The target is a DinB-like domain-containing protein from Bacteria candidate phyla.

Target sequence: MNFQERVIQMTSRNMEDLFRSARAVPKDKLEWKPVNNGRSALDQLQECAQAPTWFLSMLETRKPPQFDKDLMEKARAERATWKTIDECENVCRKNSERLFEVIKKFPDKDLDVKIALPFGKGMVMSMADIAMAHYWNTTYHLGQINFIQTLYGDLEMH

Starting binder sequence: MTPFQRKLVRSLKQFMFFLRMQMPFFTEEEKKEVKEMAKLRAKVLKENGLEEEGKAILEEVGL

Backbone model:
Amino acid sequence: MNFQERVIQMTSRNMEDLFRSARAVPKDKLEWKPVNNGRSALDQLQECAQAPTWFLSMLETRKPPQFDKDLMEKARAERATWKTIDECENVCRKNSERLFEVIKKFPDKDLDVKIALPFGKGMVMSMADIAMAHYWNTTYHLGQINFIQTLYGDLEMH
Amino acid sequence: MTPFQRKLVRSLKQFMFFLRMQMPFFTEEEKKEVKEMAKLRAKVLKENGLEEEGKAILEEVGL
């Protein structure tokens, strides 16, 4: 199993875990924010559903995306329309299938190509890092959703 | 550990894994959100007999 196949397998398992855990969140807790500036479980599912399109673009172009205000606002407005766990999962699976086709065909010789992203003090990511980004992002948000569950008393690992 | 403590620790490990990779590159707004969540995690960990784990997360985010 090569790097591309391993990343796809690990990410697919993460997506299964993410939506299984998310389905344990009651409807009345889906939009609940645990702290003033915190993010709800739904907000985080919306991001996980959209993020594969960000990573796919970077892999296809070998360039950082353009982060202008209008593009970011349109992206936020689009993902805010996905109001249910089923809708977020359907979008996530559709976008992930497209991402996985690009990863599967990604040349080994290009995995070390690096781009600079305009985040914080300047982040440098390789194409290999970007191919793994959906795995890392879903891991983070799964952990956050599990933590949100503990805050309203759900003690079970789902 | 109790099942609840295990859930808290697993959630914490997933959070810490991402932070160690990405925290230096967060915007100031992102850092603020992460620090607020870290404080809440540390409080819940302490209340459930996992105070050392709570101290570790606060140190990781610079608190």

None of these binders has been made or tested, so every structure and binding effect described here is a prediction.

## Candidate 1: position 7

What does p.Lys7Thr do to the starting design, the first baseline? The binder's Lys7, in helix 1, lies against target Asn146, Thr150, Leu155, Glu156 and Met157. It forms a salt bridge with Asp154 and hydrogen bonds to Gln149 and the backbone of Asp154 and Glu156.

Predicted binding is weaker, so the baseline stays. The candidate cannot be placed reliably on the target. Threonine is short and uncharged, and probably cannot reach lysine's partners.

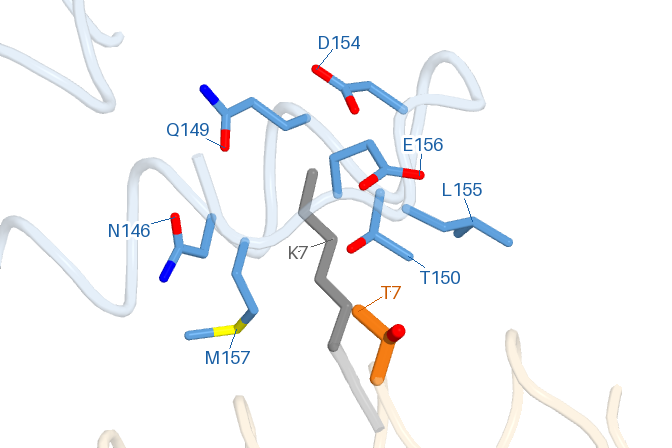
p.Lys7Thr near target Gln149, Asp154 and Glu156, with the old side chain gray, the new one orange and target residues blue. Here and below, any dashes link polar atoms that lie close in one sampled model; the text follows the consensus of the predictions, so the two can differ.

## Candidate 2: position 32

How does p.Lys32Gln fare, given that this helix 2 lysine has no consistent contact with the target?

The replacement is predicted to be harmless but is not kept. Gln32 only grazes target Asn37, and binder Ser11 loses contact with target Phe147. The charge here seems to matter little.

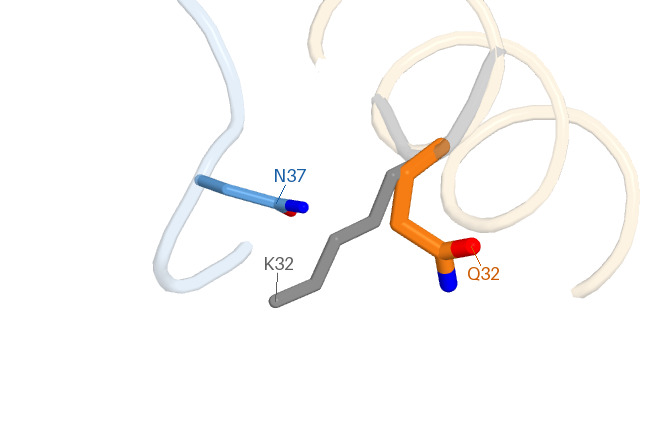
p.Lys32Gln beside target Asn37.

## Candidate 3: position 41

The binder's Arg41, in helix 2, hydrogen-bonds to target Gln144 and the Gly143 backbone while resting on Phe147. What follows from p.Arg41Met?

It is expected to enhance affinity, and the candidate becomes the baseline. Met41 gives up the hydrogen bonds but stays on Phe147, and binder Leu40 gains contact with target Val35. A flexible nonpolar chain may suit this aromatic patch better than a charge that must shed water to fit.

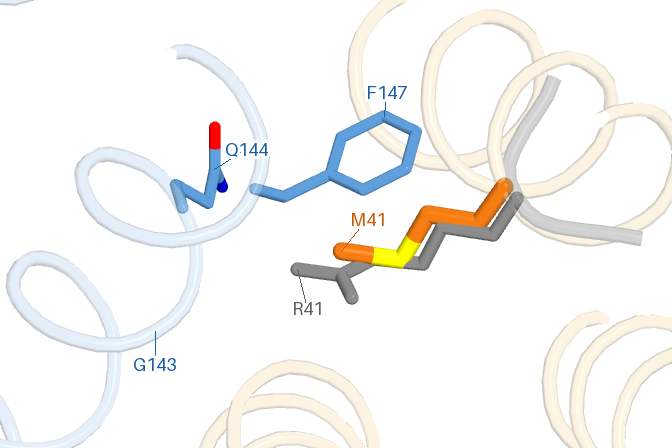
p.Arg41Met with target Gly143, Gln144 and Phe147.

## Candidate 4: position 7

What about p.Lys7Leu? Binder Lys7 still combines packing, hydrogen bonds and a salt bridge along the target's C-terminal stretch.

Predicted binding is much weaker, and the replacement is dropped. Again no dependable bound arrangement emerges. Leucine offers nonpolar surface but, like threonine, lacks the long reach and charged tip that this acidic site appears to need.

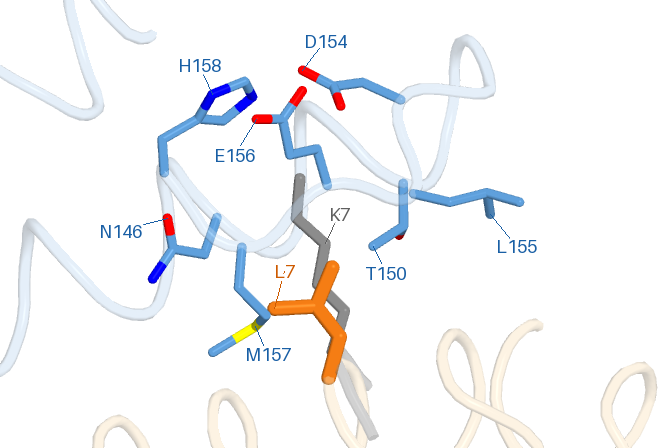
p.Lys7Leu, with the variant laid onto the earlier design's pose, near target Asp154, Leu155 and Glu156.

## Candidate 5: position 18

Binder Phe18, in helix 1, rests against target Trp136 and Tyr140. What is the effect of p.Phe18Val?

The replacement is predicted to be harmful and is set aside. Val18 touches the same aromatic residues, so the contacts alone do not explain the loss.

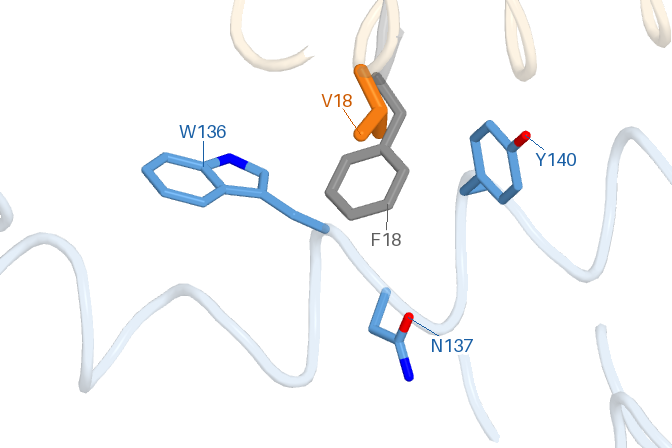
p.Phe18Val beside target Trp136, Asn137 and Tyr140.

## Candidate 6: positions 3 and 44

How do p.Pro3Val and p.Val44Ile perform together? Binder Pro3, early in helix 1, skims target Leu155, while Val44 in helix 2 sits on target Phe147.

The pair is expected to reduce affinity, leaving the baseline in place. Both new residues keep the old contacts, and binder Gln22 and Phe26 even gain contact with target Tyr140. Nothing there accounts for the decline, and neither replacement can be singled out.

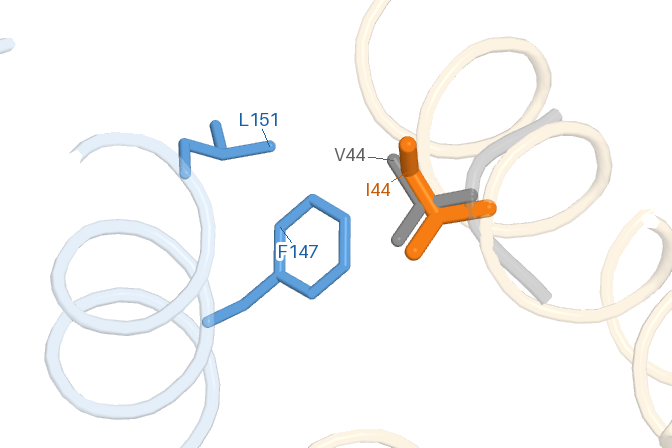
p.Val44Ile near target Phe147 and Leu151.

## Candidate 7: position 36

The binder's Glu36 lies in helix 2, against target Val35. What happens with p.Glu36Lys?

Predicted binding becomes far weaker, and the candidate is discarded. Its position on the target is uncertain, so the cause is too. Reversing the charge might upset interactions within the lysine-rich helix, or bring a positive group too near the target loop carrying Arg39.

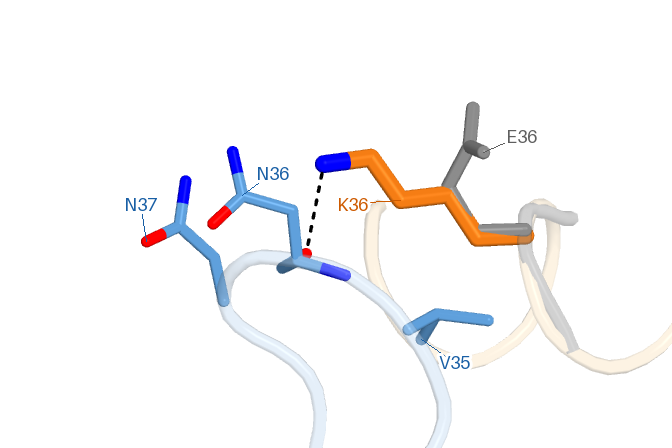
p.Glu36Lys beside target Val35, Asn36 and Asn37.

## Candidate 8: position 4

What comes of p.Phe4Lys, where the binder's helix 1 phenylalanine leans on target Thr150 and Leu155?

This is predicted to be very helpful and gives a new baseline. Lys4 keeps only the Leu155 contact, while farther along binder Leu19 and Gln22 meet target Tyr140, and binder Met21 meets target Met123. A positive charge may complement target Asp154 and Glu156, although no new salt bridge appears. Removing the ring may also let the helix settle differently.

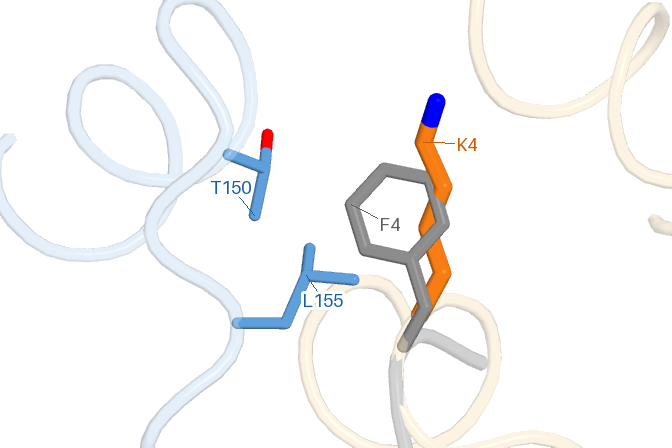
p.Phe4Lys with target Thr150 and Leu155.

## Candidate 9: positions 24 and 26

Binder Pro24, at the end of helix 1, touches target Met123, and Phe26 in the following loop touches target Tyr140. What do p.Pro24Tyr and p.Phe26Tyr achieve?

Predicted binding hardly moves, and neither is adopted. Tyr24 contacts target Phe119 and Met123. Tyr26 leaves Tyr140 and hydrogen-bonds to target Arg39, Glu47 and His141, while binder Glu30 forms a salt bridge with target Arg76. These polar bonds may only repay the cost of displacing water.

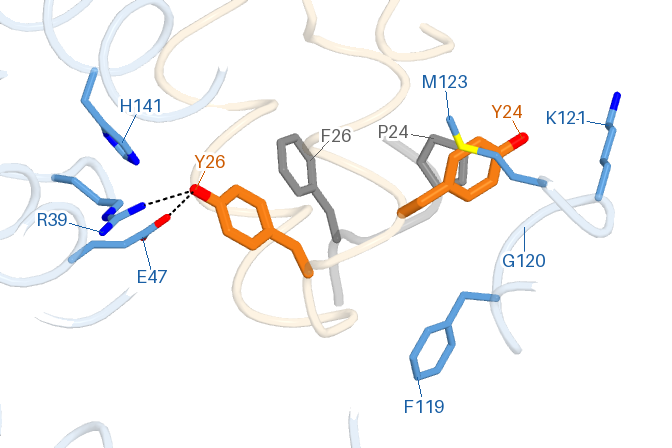
p.Pro24Tyr and p.Phe26Tyr among target Arg39, Glu47, Phe119, Met123 and His141.

## Candidate 10: positions 18 and 21

In the baseline's helix 1, Phe18 contacts target Trp136, and Met21 contacts both Trp136 and Met123. How does the binder respond to p.Phe18Lys with p.Met21Gln?

The combination is expected to reduce affinity and is not retained. Lys18 lies against target Trp136 and Tyr140 and hydrogen-bonds to Asn137, but Gln21 only brushes Trp136. Either a charge among the aromatic rings or the loss of methionine's packing could be responsible.

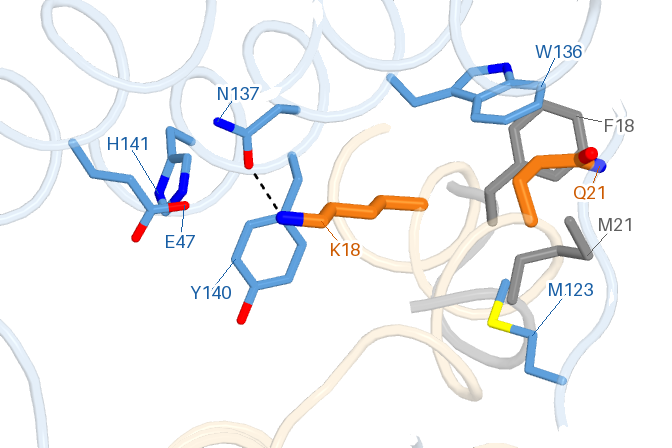
p.Phe18Lys and p.Met21Gln near target Met123, Trp136, Asn137 and Tyr140.

## Candidate 11: position 19

Binder Leu19, in helix 1, nestles against target Tyr140. Where does p.Leu19Val lead?

Weaker binding is predicted, so leucine remains. Val19 scarcely reaches Tyr140, though binder Phe18 now does. Binder Phe17 loses target Tyr135 and Thr139, and binder Met21 loses target Met123. Valine branches close to the backbone, which may sit poorly in this helix.

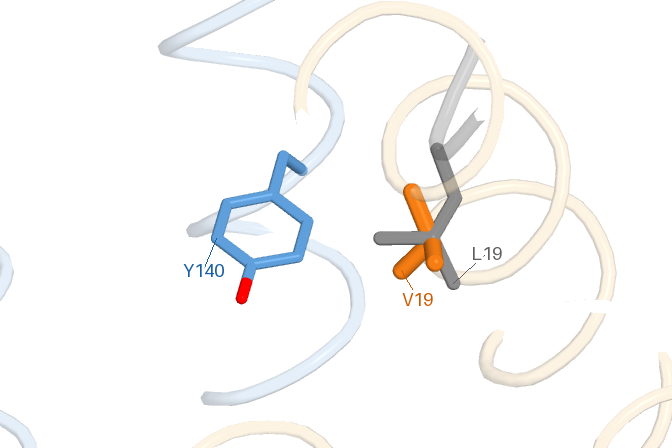
p.Leu19Val beside target Tyr140.

## Candidate 12: positions 18 and 22

What results from p.Phe18Gly with p.Gln22Met? The old residues lie a turn apart in binder helix 1, Phe18 on target Trp136 and Gln22 on target Tyr140.

Predicted binding is much stronger, and both replacements enter the baseline. Gly18 makes only glancing contact with Trp136 and Tyr140, while Met22 settles against target Ala133, Trp136 and Asn137. Binder Phe25 gains target Ile130, binder Thr27 gains target Phe119, and binder Lys31 hydrogen-bonds to the Phe119 backbone. Binder Met21 and Glu33 let go of target Met123 and Asn37, respectively.

Removing the ring plausibly makes room for methionine and lets the end of the helix sit closer. The credit belongs to the pair, since neither replacement is tried alone.

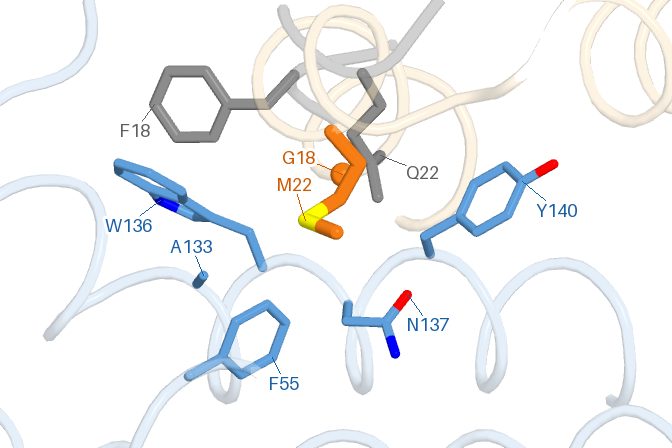
p.Gln22Met and p.Phe18Gly with target Phe55, Ala133, Trp136, Asn137 and Tyr140.

## Candidate 13: positions 3 and 34

Binder Pro3 just reaches target Leu155, and Val34 in helix 2 just reaches target Tyr140. What is the verdict on p.Pro3Lys with p.Val34Ala?

Together they are predicted to be harmless, and the baseline stands. Lys3 lies on Leu155 and forms a salt bridge with target Glu156, while Ala34 remains marginal. Binder Met41 gains target Gln144, but binder Phe17 and Met37 lose target Tyr135 and Pro34, respectively. The gains and losses may cancel.

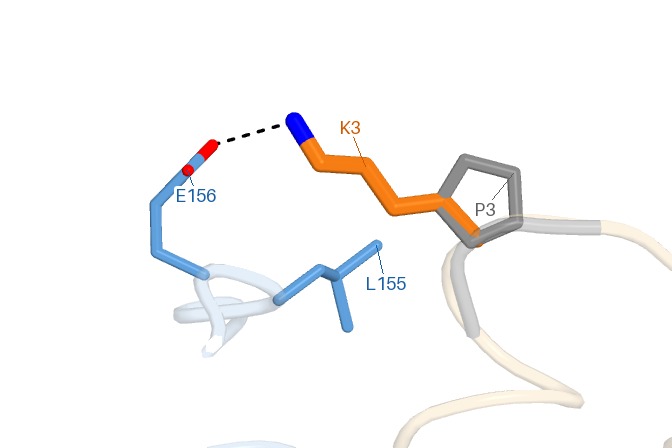
p.Pro3Lys near target Leu155 and Glu156.

## Candidate 14: position 19

With binder Leu19 still against target Tyr140, how does p.Leu19Ala turn out?

Affinity is expected to stay about level, and leucine is kept. Ala19 maintains the Tyr140 contact, although binder Phe17 loses target Tyr135 and Thr139, and binder Met37 loses target Pro34. Alanine favors helices more than valine does, so shape may matter more than size here. The baseline has changed since valine was tried, however, which limits the comparison.

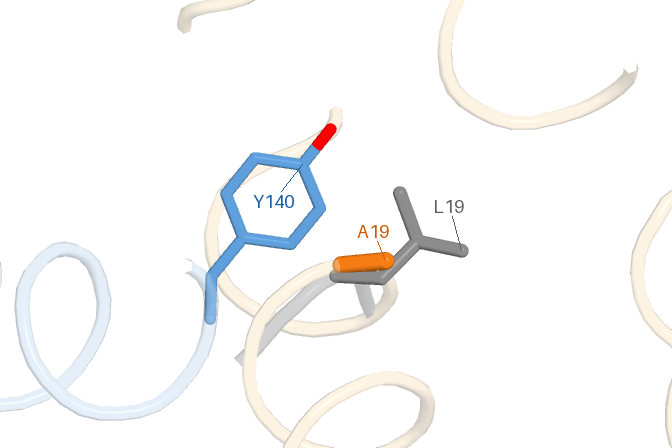
p.Leu19Ala beside target Tyr140.

## Candidate 15: position 3

What does p.Pro3Lys do alone, at a binder position that only skims target Leu155?

Predicted binding is essentially unchanged, so it is not carried forward. The Leu155 contact and the salt bridge to target Glu156 reappear, with the same gain at binder Met41 and loss at Met37. A salt bridge at the rim probably adds little because water competes for both charges.

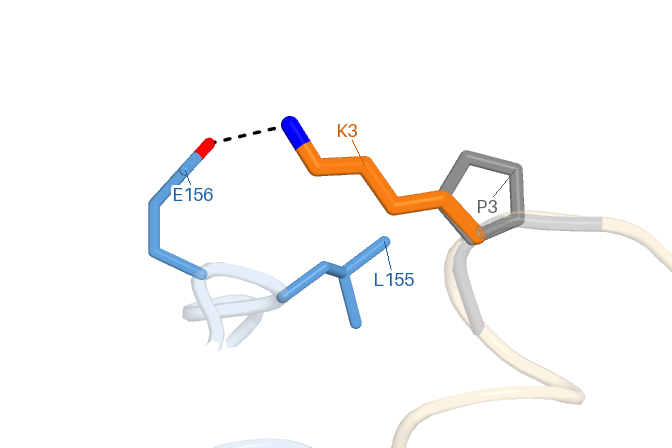
p.Pro3Lys with target Leu155 and Glu156.

## Candidate 16: positions 19 and 30

Binder Leu19 contacts target Tyr140, and Glu30 in helix 2 sits near the like-charged target Glu47. How do p.Leu19Ala and p.Glu30Asp combine?

They are predicted to be harmless, and the baseline holds. Ala19 stays on Tyr140, with the same losses at binder Phe17 and Met37 as before. The shorter Asp30 has no lasting target contact, and binder Glu33 forms a salt bridge with target Arg39. Since alanine alone is also neutral, the repulsion from Glu47 seems to cost little.

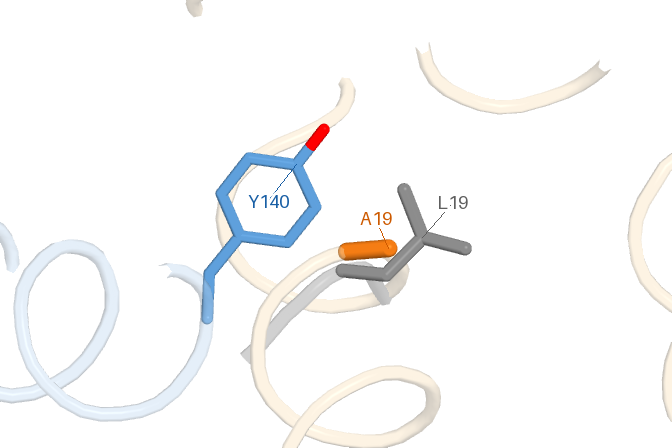
p.Leu19Ala next to target Tyr140.

## Candidate 17: position 18

Binder Gly18 lightly touches target Trp136 and Tyr140. What does p.Gly18Lys bring?

It is expected to reduce affinity sharply, so glycine stays. Lys18 presses on Trp136, while binder Phe25 loses target Leu117 and Ile130, and binder Lys31 loses its hydrogen bond to the target's Phe119 backbone. The long, charged chain probably crowds the space beside binder Met22 and shifts the end of the helix.

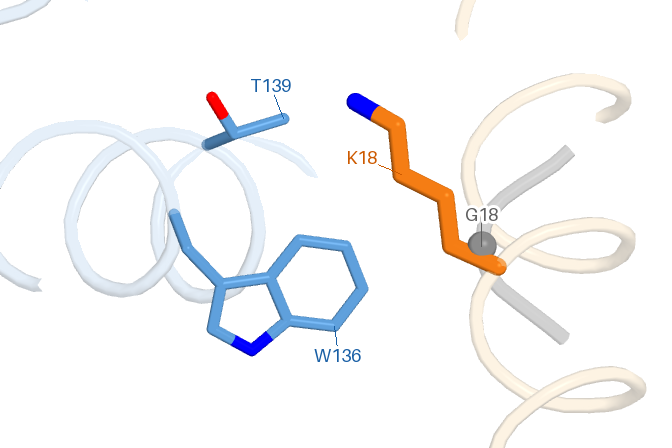
p.Gly18Lys, with the old binder laid onto the new pose, near target Trp136 and Thr139.

## What the predictions favor

The best design is candidate 12, which carries p.Phe4Lys, p.Phe18Gly, p.Gln22Met and p.Arg41Met. Its interface is modelled with confidence, and its predicted binding is far stronger than that of the starting design.

Final binder sequence: MTPKQRKLVRSLKQFMFGLRMMMPFFTEEEKKEVKEMAKLMAKVLKENGLEEEGKAILEEVGL

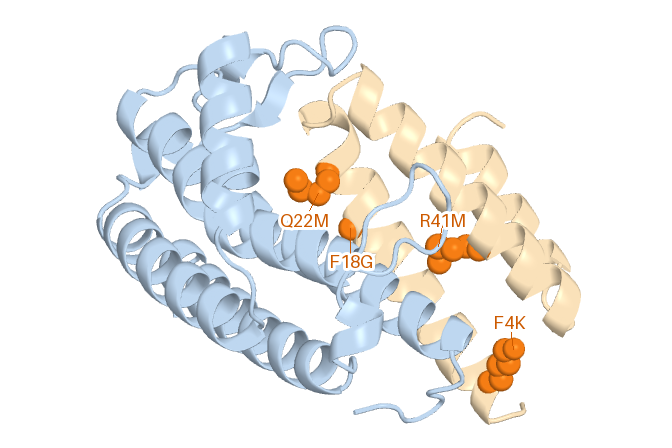
The final complex, with the target pale blue, the binder pale orange and side chains that differ from the start shown as orange spheres.

At the target's acidic C-terminal stretch, the predictions favor lysine at binder position 7 for its bonds to Gln149, Asp154 and Glu156, and lysine over phenylalanine at position 4. Around target Phe147 they favor nonpolar packing, with methionine at binder position 41 alongside Leu8, Met37, Leu40 and Val44.

Near target Trp136, the favored combination is glycine at binder position 18 with methionine at 22. It accompanies close packing of binder Phe25 against target Phe55, Met58, Leu117, Met125, Ile130 and Ala133, though Phe25 itself is never varied. Binder position 19 accepts leucine or alanine against target Tyr140.

The predictions argue against threonine or leucine at binder position 7, valine at 18 or 19, and lysine at 18 or 36. Extra polar bonds from positions 3, 26 or 33 come with no clear predicted gain, so a new contact is not by itself a reason to keep a replacement.